# Reading an antibody interface on a TfoX domain

A glutamate sits on a helix of our target, the TfoX N-terminal domain-containing protein from Rathayibacter, with acidic neighbours on one side and hydrophobic ones on the other. What should an antibody Fv offer such a surface?

Here is the target: MAGDSGIERRRALLEDLIEASLIDGVDIATMFGAPAIRFQGTIVCFLGHDEHLIVKLTRQEMLELVEAGAAEPVVMGRRTLKEWVSVPPLADDPASLRRWSGHVVRALALARERAAAPPV

Here is the starting Fv: VH: QVQLVQSGAEVKKPGASVKVSCKASGYNSDLSLANWVRQAPGQGLEWMGEISFDGDKIYYDEKFQGRVTMTRDTSISTAYMELSRLRSDDTAVYYCARRFLFKRQRGYYWGQGTTVTVSS VL: DIQMTQSPSFLSASVGDRVTITCRASQSIGKRLAWYQQKPEKAPKRLIYKASKLESGVPSRFSGSGSGTEFTLTISSLQPEDFATYYCQQTTIRSRTFGQGTKLEIK

Predicted starting complex, target first:
Amino acid sequence: MAGDSGIERRRALLEDLIEASLIDGVDIATMFGAPAIRFQGTIVCFLGHDEHLIVKLTRQEMLELVEAGAAEPVVMGRRTLKEWVSVPPLADDPASLRRWSGHVVRALALARERAAAPPV
Amino acid sequence: QVQLVQSGAEVKKPGASVKVSCKASGYNSDLSLANWVRQAPGQGLEWMGEISFDGDKIYYDEKFQGRVTMTRDTSISTAYMELSRLRSDDTAVYYCARRFLFKRQRGYYWGQGTTVTVSS
Amino acid sequence: DIQMTQSPSFLSASVGDRVTITCRASQSIGKRLAWYQQKPEKAPKRLIYKASKLESGVPSRFSGSGSGTEFTLTISSLQPEDFATYYCQQTTIRSRTFGQGTKLEIK
């Protein structure tokens, strides 16, 4: 019961993020107990147990955000994921929402480019 | 606890413009999407458009495209709708409806409505 | 351009009755549907969002169901304060359309 309410609250946060960002063509999935935004079968972001937004960007974008102190690398076991960043939890201010929204919109744009591109 | 207060009633002649304001009280941060909905006397609800929390994305219903302009000033938590080239069939009550997303302000709030009468 | 059609347009019922109002979308909208209640000379009030989720403070006698193109609002036991006009609205991004409304009157 407690785990269900925690997952449902995080899912509601992602649903609100979709609405606030005015994005379309996505659904919400569950991956390893975490709610995620999915575009045509591809996960673009998910919301971790600590309410960090975990977002798929390019490696270059990840490195730039980490260097600027704006996000953290994602570490799974002994590996640092090259194309994922951990963005701090949403604060109650427009700048925090703008950052979350900007990252999700960018991640979705990347997923759309990959879906539209011919095989290389 | 969020209250939306709209500007007062307007009487306009055909060909004029009207600008209706919608101020949210009670909080400094404005994490809301603002919708405008009108209702002609004895008629149903008609969605006019939506403006994003930061004003960067705006969507108008096709019926109003070219005559409606939606703006906002987040520093005073106020959304605006301007309708130009008024006709007698624009006589209606104009509602703002603001979806406050995320956390403790979350909810869908409606202003009291602004009556706009267009007559010669 | 998604058109929403409500049925019936008018419904007469008694306190205590169970009523169902339906809404049909011209194309699939998933669960992106909201239900509103409006009393005379008042602003509308959202009851249900995402087809089945109750807004905070809405009595549990209200429920919503459906997905795709067919949706229902059910009031399990009418109370005197429930006599109003009800609207569905598709809530997909970029264009949000209301149904024509269902007026629910006391028998």

Nothing here is measured in an experiment; structures and binding outcomes alike are computed predictions. HC and LC mark the antibody's heavy and light chains, and numbering runs sequentially along each chain.

Our glutamate is target E19, paired with HC R99. Target E15, D16 and D92 likewise form salt bridges with LC K50, HC R106 and HC R104, while HC L31, F53 and F102 gather around target L97. Each step is compared with the parent sequence, meaning the best design so far.

## HC R104K

Should we worry that HC R104K might wreck binding? No, it is predicted to leave binding much as it is.

The CDR-H3 arginine forms a salt bridge with target D92. Lysine keeps the charge but finds no lasting partner, which suggests this bridge contributes little. The parent sequence keeps its arginine.

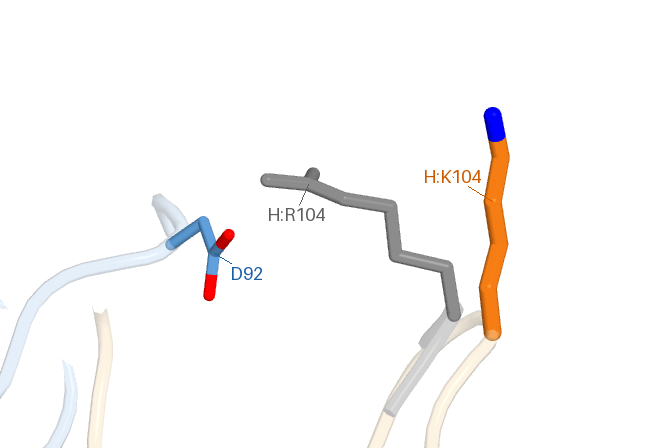
HC R104K is shown by target D92, with the old side chain gray, the new one orange and the target's residues blue. In every panel, a dashed line is a polar contact in that particular model; some don't hold up in repeat predictions, and the text doesn't count them.

## LC K53T

Would you keep the LC K53T variant or drop it? Either would do, since predicted binding hardly shifts.

Neither side chain at this CDR-L2 position holds a contact with the target, so there is probably little to lose. Elsewhere, HC L33 comes to rest against target L22, without evident benefit. We leave the substitution behind.

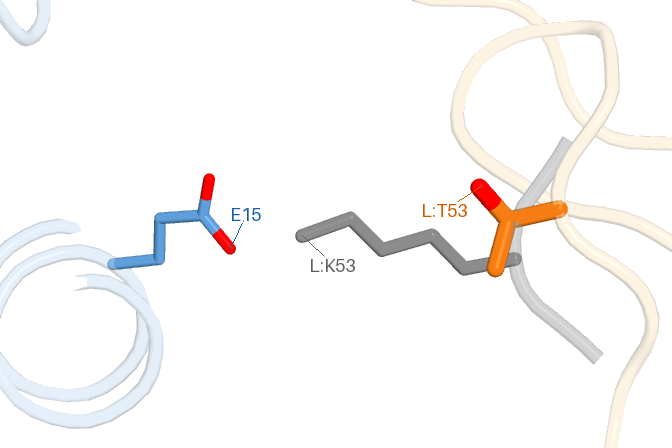
LC K53T is shown with target E15.

## HC L33I

Is HC L33I an improvement over the parent sequence? No, the two are predicted to be on par.

In CDR-H1, leucine lies against target E19. Isoleucine, branched nearer the backbone, also reaches target A20 and L22. Touching more residues need not mean binding better, and leucine stays.

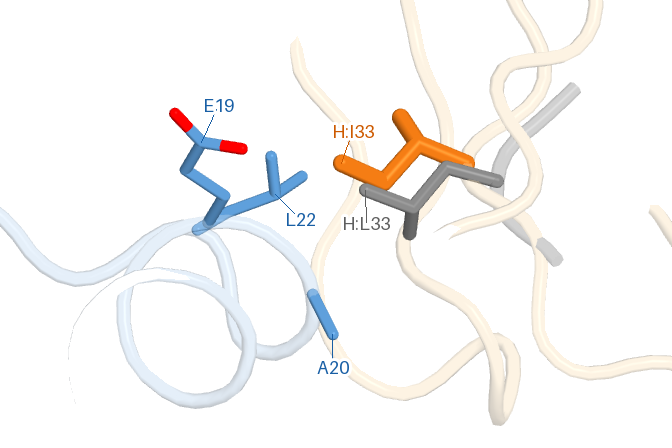
HC L33I is shown with target E19, A20 and L22.

## LC I93T

Would swapping the parent sequence for the LC I93T variant improve our binder? No, it is computed to be a lateral change.

The CDR-L3 isoleucine meets target L22 and D24, while the smaller, more polar threonine retains only D24. HC L33 picks up target L22 and may compensate. The parent sequence stands.

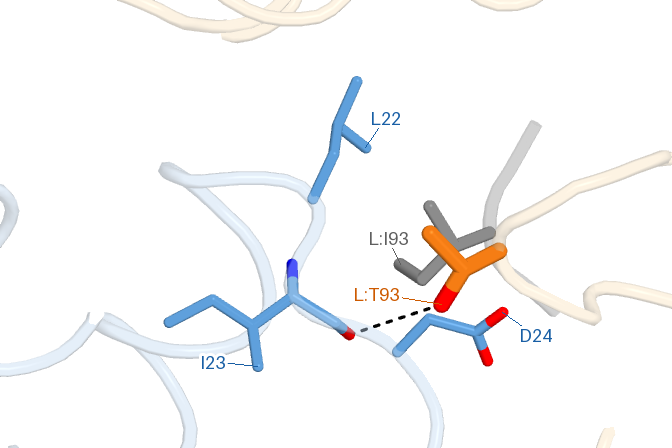
LC I93T is shown with target L22, I23 and D24.

## LC R94D

Could you tell me whether LC R94D is likely to hurt the interaction? No harm is predicted; binding stays about the same.

This CDR-L3 arginine only grazes target L22 and D24, and aspartate makes no stable contact, perhaps explaining why reversing the charge is tolerated. LC R32 gains a salt bridge to target D24, while HC S52 loses target L22 and HC F53 loses target A20 and S101. We retain arginine.

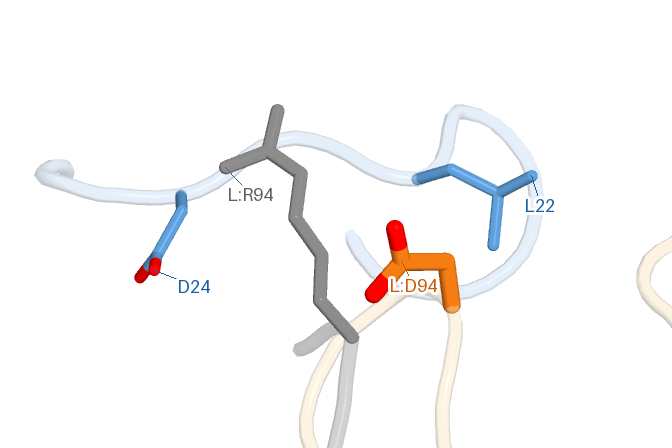
LC R94D is shown with target L22 and D24.

## HC L31F

Does HC L31F favour or disfavour binding? It is predicted to favour it.

Both residues sit in CDR-H1 against target D93, P94 and L97, so the list of partners does not explain the gain. Plausibly, the broad aromatic ring covers the proline and leucine more fully, burying more nonpolar surface. This variant becomes the parent sequence.

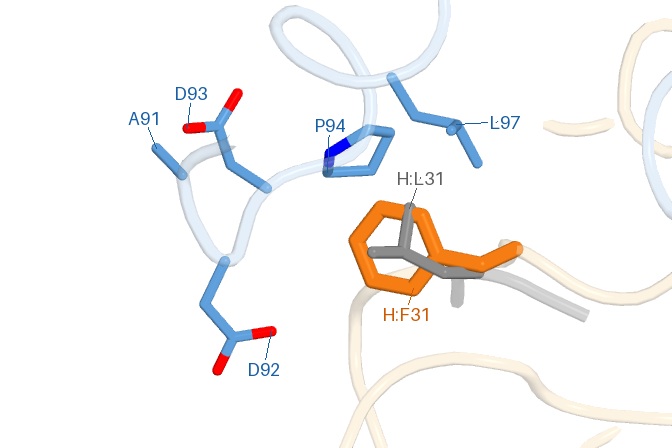
HC L31F is shown with target A91, D92, D93, P94 and L97.

## HC D54Y

Is there reason to fear that HC D54Y damages binding? Yes, binding is predicted to worsen.

The CDR-H2 aspartate merely brushes target R98 and S101. Tyrosine lies against target R98, S101, G102 and V105, hydrogen bonding to S101 and to the backbones of R98 and G102. These richer contacts do not explain the loss, though removing a negative charge near target R98 might matter. Aspartate stays.

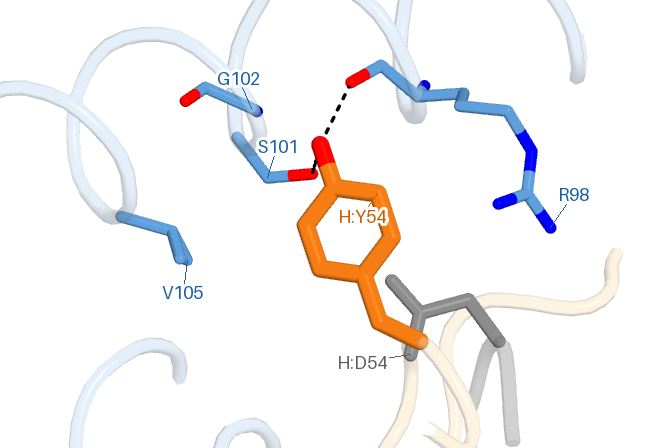
HC D54Y is shown with target R98, S101, G102 and V105.

## HC S52L

Do we keep HC S52L or drop it? Drop it; predicted binding suffers badly.

Serine in CDR-H2 fits against target S21 and L22, whereas leucine touches only L22. Next door, HC F53 loses its backbone hydrogen bond with target A20 and its packing with target S21 and S101. In this setting, the extra bulk seems to unseat the loop.

New contacts elsewhere do not make up for it: HC F102 reaches target L17, HC K103 pairs with target D92, and LC R32 bonds to the backbone of target V26.

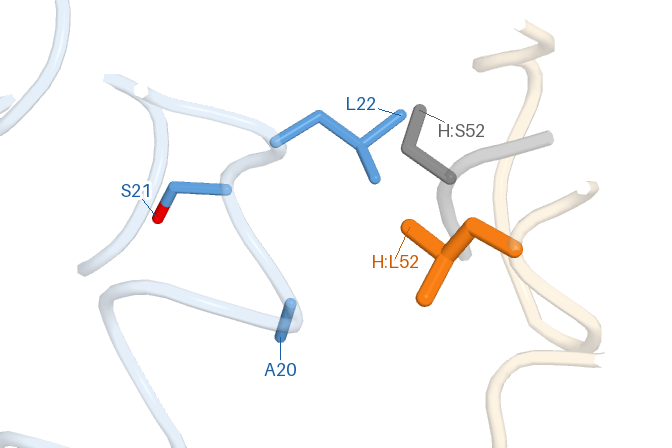
HC S52L is shown with target A20, S21 and L22.

## LC R96K

Does LC R96K improve on the parent sequence? No, its computed binding is about level.

The CDR-L3 arginine has only a glancing contact with target E19, and lysine has none that persists. With the charge conserved, little seems to be at stake. The parent sequence is unchanged.

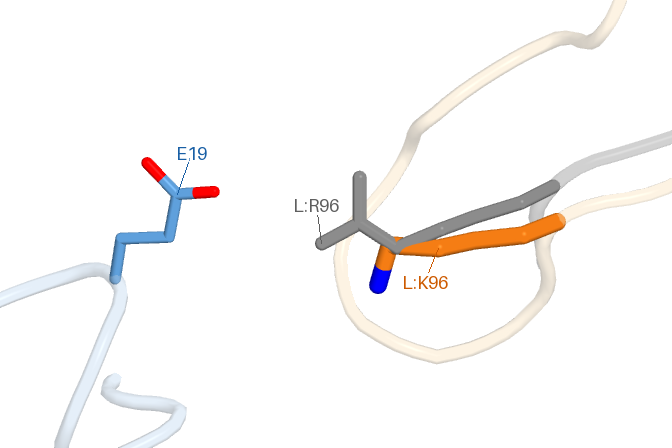
LC R96K is shown with target E19.

## HC L33E, L101Y and F102I

Would trading the parent sequence for one with HC L33E, L101Y and F102I help us? No, that is a predicted setback.

HC E33 gives up leucine's packing on target E19 and only skims E19 and A20, putting an acid near an acid. In CDR-H3, HC Y101 keeps target D16 and A20 and adds L97. HC I102 leaves phenylalanine's hydrophobic partners, target L90 and L97, for the acidic D92 and D93. The changes at HC 33 and 102 both look poorly matched, but we cannot apportion blame. None is carried forward.

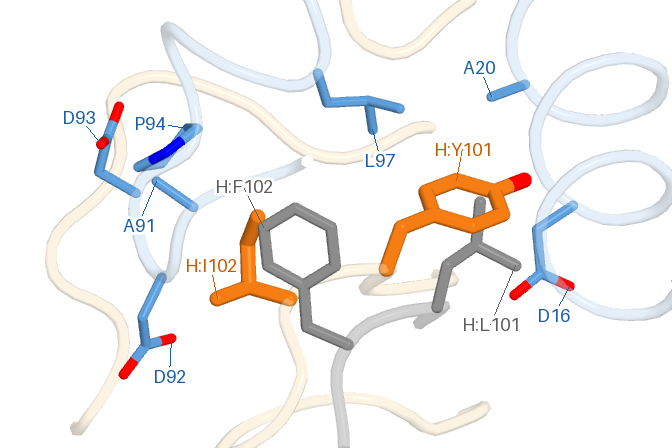
HC F102I and L101Y are shown with target D16, A20, D92, D93 and L97.

## HC L33V, F53M and L101Y

Can anyone say whether HC L33V, F53M and L101Y together are likely to hurt? Yes, they are expected to weaken binding.

HC V33 exchanges target E19 for A20 and L22. HC M53 keeps the backbone bond to target A20 and packing with A20 and L97, but loses the ring's contacts with target S21, R98 and S101. HC Y101 adds packing and a hydrogen bond to target E19.

Elsewhere, HC F31 trades target D93 for R98, HC D54 forms a salt bridge with that arginine, and HC S52 loses target S21. The missing ring may be costly, or the tyrosine shared with the previous step may be; neither is tested alone. The parent sequence stands.

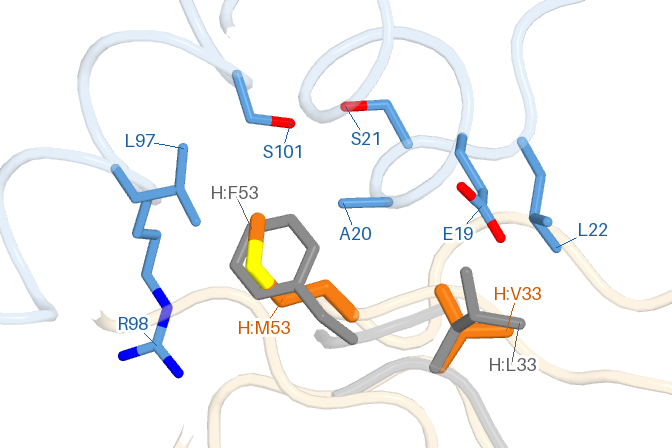
HC F53M and L33V are shown with target E19, A20, S21, L22, L97, R98 and S101.

## HC F102L

What do you think: does HC F102L favour binding or disfavour it? The prediction is that it disfavours binding.

Phenylalanine spans target L90 and L97. Leucine keeps L97 but leaves L90 for target D93 and P94. Meanwhile HC F31 loses target D93, and HC L101 gains target L97. Like isoleucine earlier, the smaller side chain misses target L90, suggesting that the ring's reach matters. We keep phenylalanine.

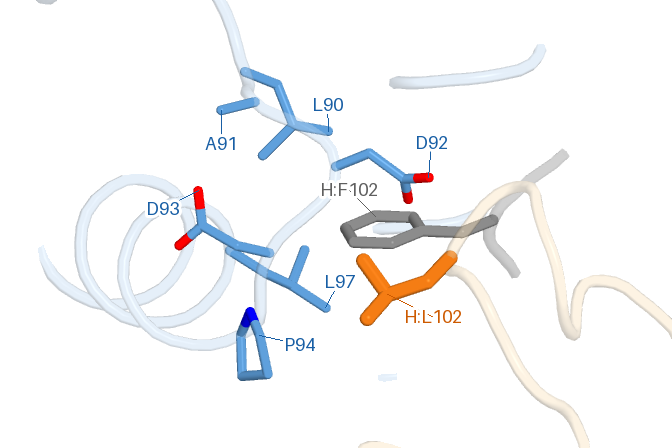
HC F102L is shown with target L90, A91, D92, D93, P94 and L97.

## HC S52L, HC K57G and LC T92Y

Should we worry about combining HC S52L, HC K57G and LC T92Y? No, together they are predicted to enhance binding.

The antibody shifts on the target. HC L52 lies against target A20 and L22, where serine met S21 and L22. HC G57 retains only a trace of lysine's contact with target L22. In CDR-L3, where threonine had no regular partner, LC Y92 rests on target G25 and hydrogen bonds with its backbone.

HC F102 gains target L17 and A20. Against that, HC F53 lets go of target A20 and S21, and HC E50 approaches the like charge of target E19.

Recall that HC S52L alone is predicted to be very harmful. Glycine may give the loop freedom to accommodate leucine, or tyrosine may anchor the new pose, but this step cannot separate them. All three enter the parent sequence.

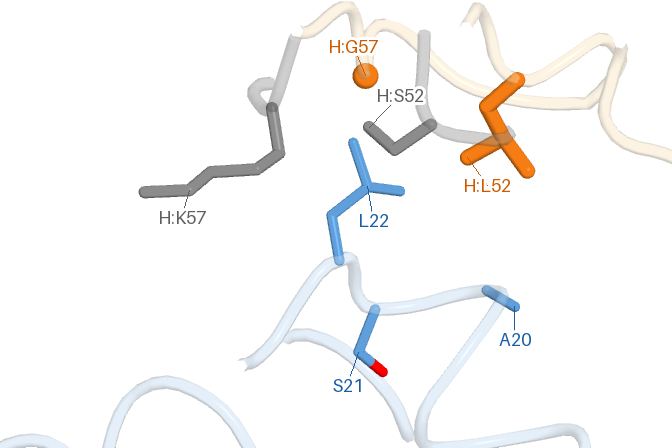
HC S52L and K57G are shown with target A20, S21 and L22.

## HC F31S, D54N and L101K

Would you keep or drop a variant with HC F31S, D54N and L101K? Drop it; predicted binding falls sharply.

In the parent sequence, HC F31 covers target D93, P94 and L97, HC D54 grazes target R98, and HC L101 lies along target D16, E19 and A20. The variant cannot be placed reliably on the target, so its contacts are unknown. Losing two hydrophobic side chains is a plausible cause, though no single substitution is isolated.

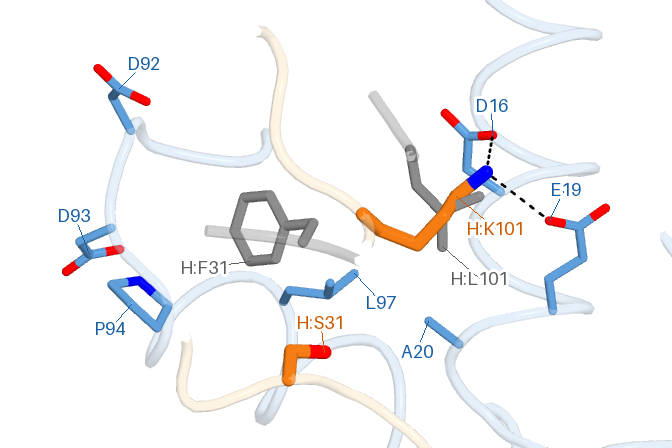
HC L101K and F31S are shown with target D16, E19, A20, D92, D93, P94 and L97.

## What this target wants

The best design overall carries HC L31F, S52L and K57G with LC T92Y. It is predicted to bind far better than the start, and its interface is modelled with moderate confidence.

Here is its sequence: VH: QVQLVQSGAEVKKPGASVKVSCKASGYNSDFSLANWVRQAPGQGLEWMGEILFDGDGIYYDEKFQGRVTMTRDTSISTAYMELSRLRSDDTAVYYCARRFLFKRQRGYYWGQGTTVTVSS VL: DIQMTQSPSFLSASVGDRVTITCRASQSIGKRLAWYQQKPEKAPKRLIYKASKLESGVPSRFSGSGSGTEFTLTISSLQPEDFATYYCQQTYIRSRTFGQGTKLEIK

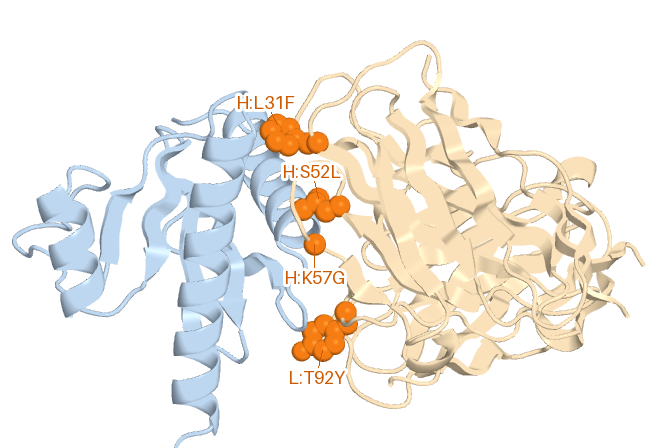
The final complex is shown with the target pale blue, the binder pale orange and the side chains that differ from the start as orange spheres.

The predictions favour a hydrophobic centre: phenylalanine at HC 31 over target P94 and L97, phenylalanine at HC 102 reaching target L90 and L97, and leucine at HC 101 along the helix, although that leucine is only ever replaced in combinations. Near target A20 to G25, they favour HC L52, HC G57 and LC Y92 as a set.

Around this centre, the favoured model meets acids with bases. HC R99 pairs with target E19, HC R106 with target D16, HC K103 with target D92, and LC R32 and K50 with target E15. LC R94 and R96 both bridge to target E19 and D24, so their earlier tolerance of substitution may not hold in this pose.

The predictions argue against smaller aliphatic residues at HC 102, tyrosine at HC 54, leucine at HC 52 on its own, and probably polar replacements at HC 31 and 101 together. They favour side chains that suit their patch and their neighbours over those that simply add contacts.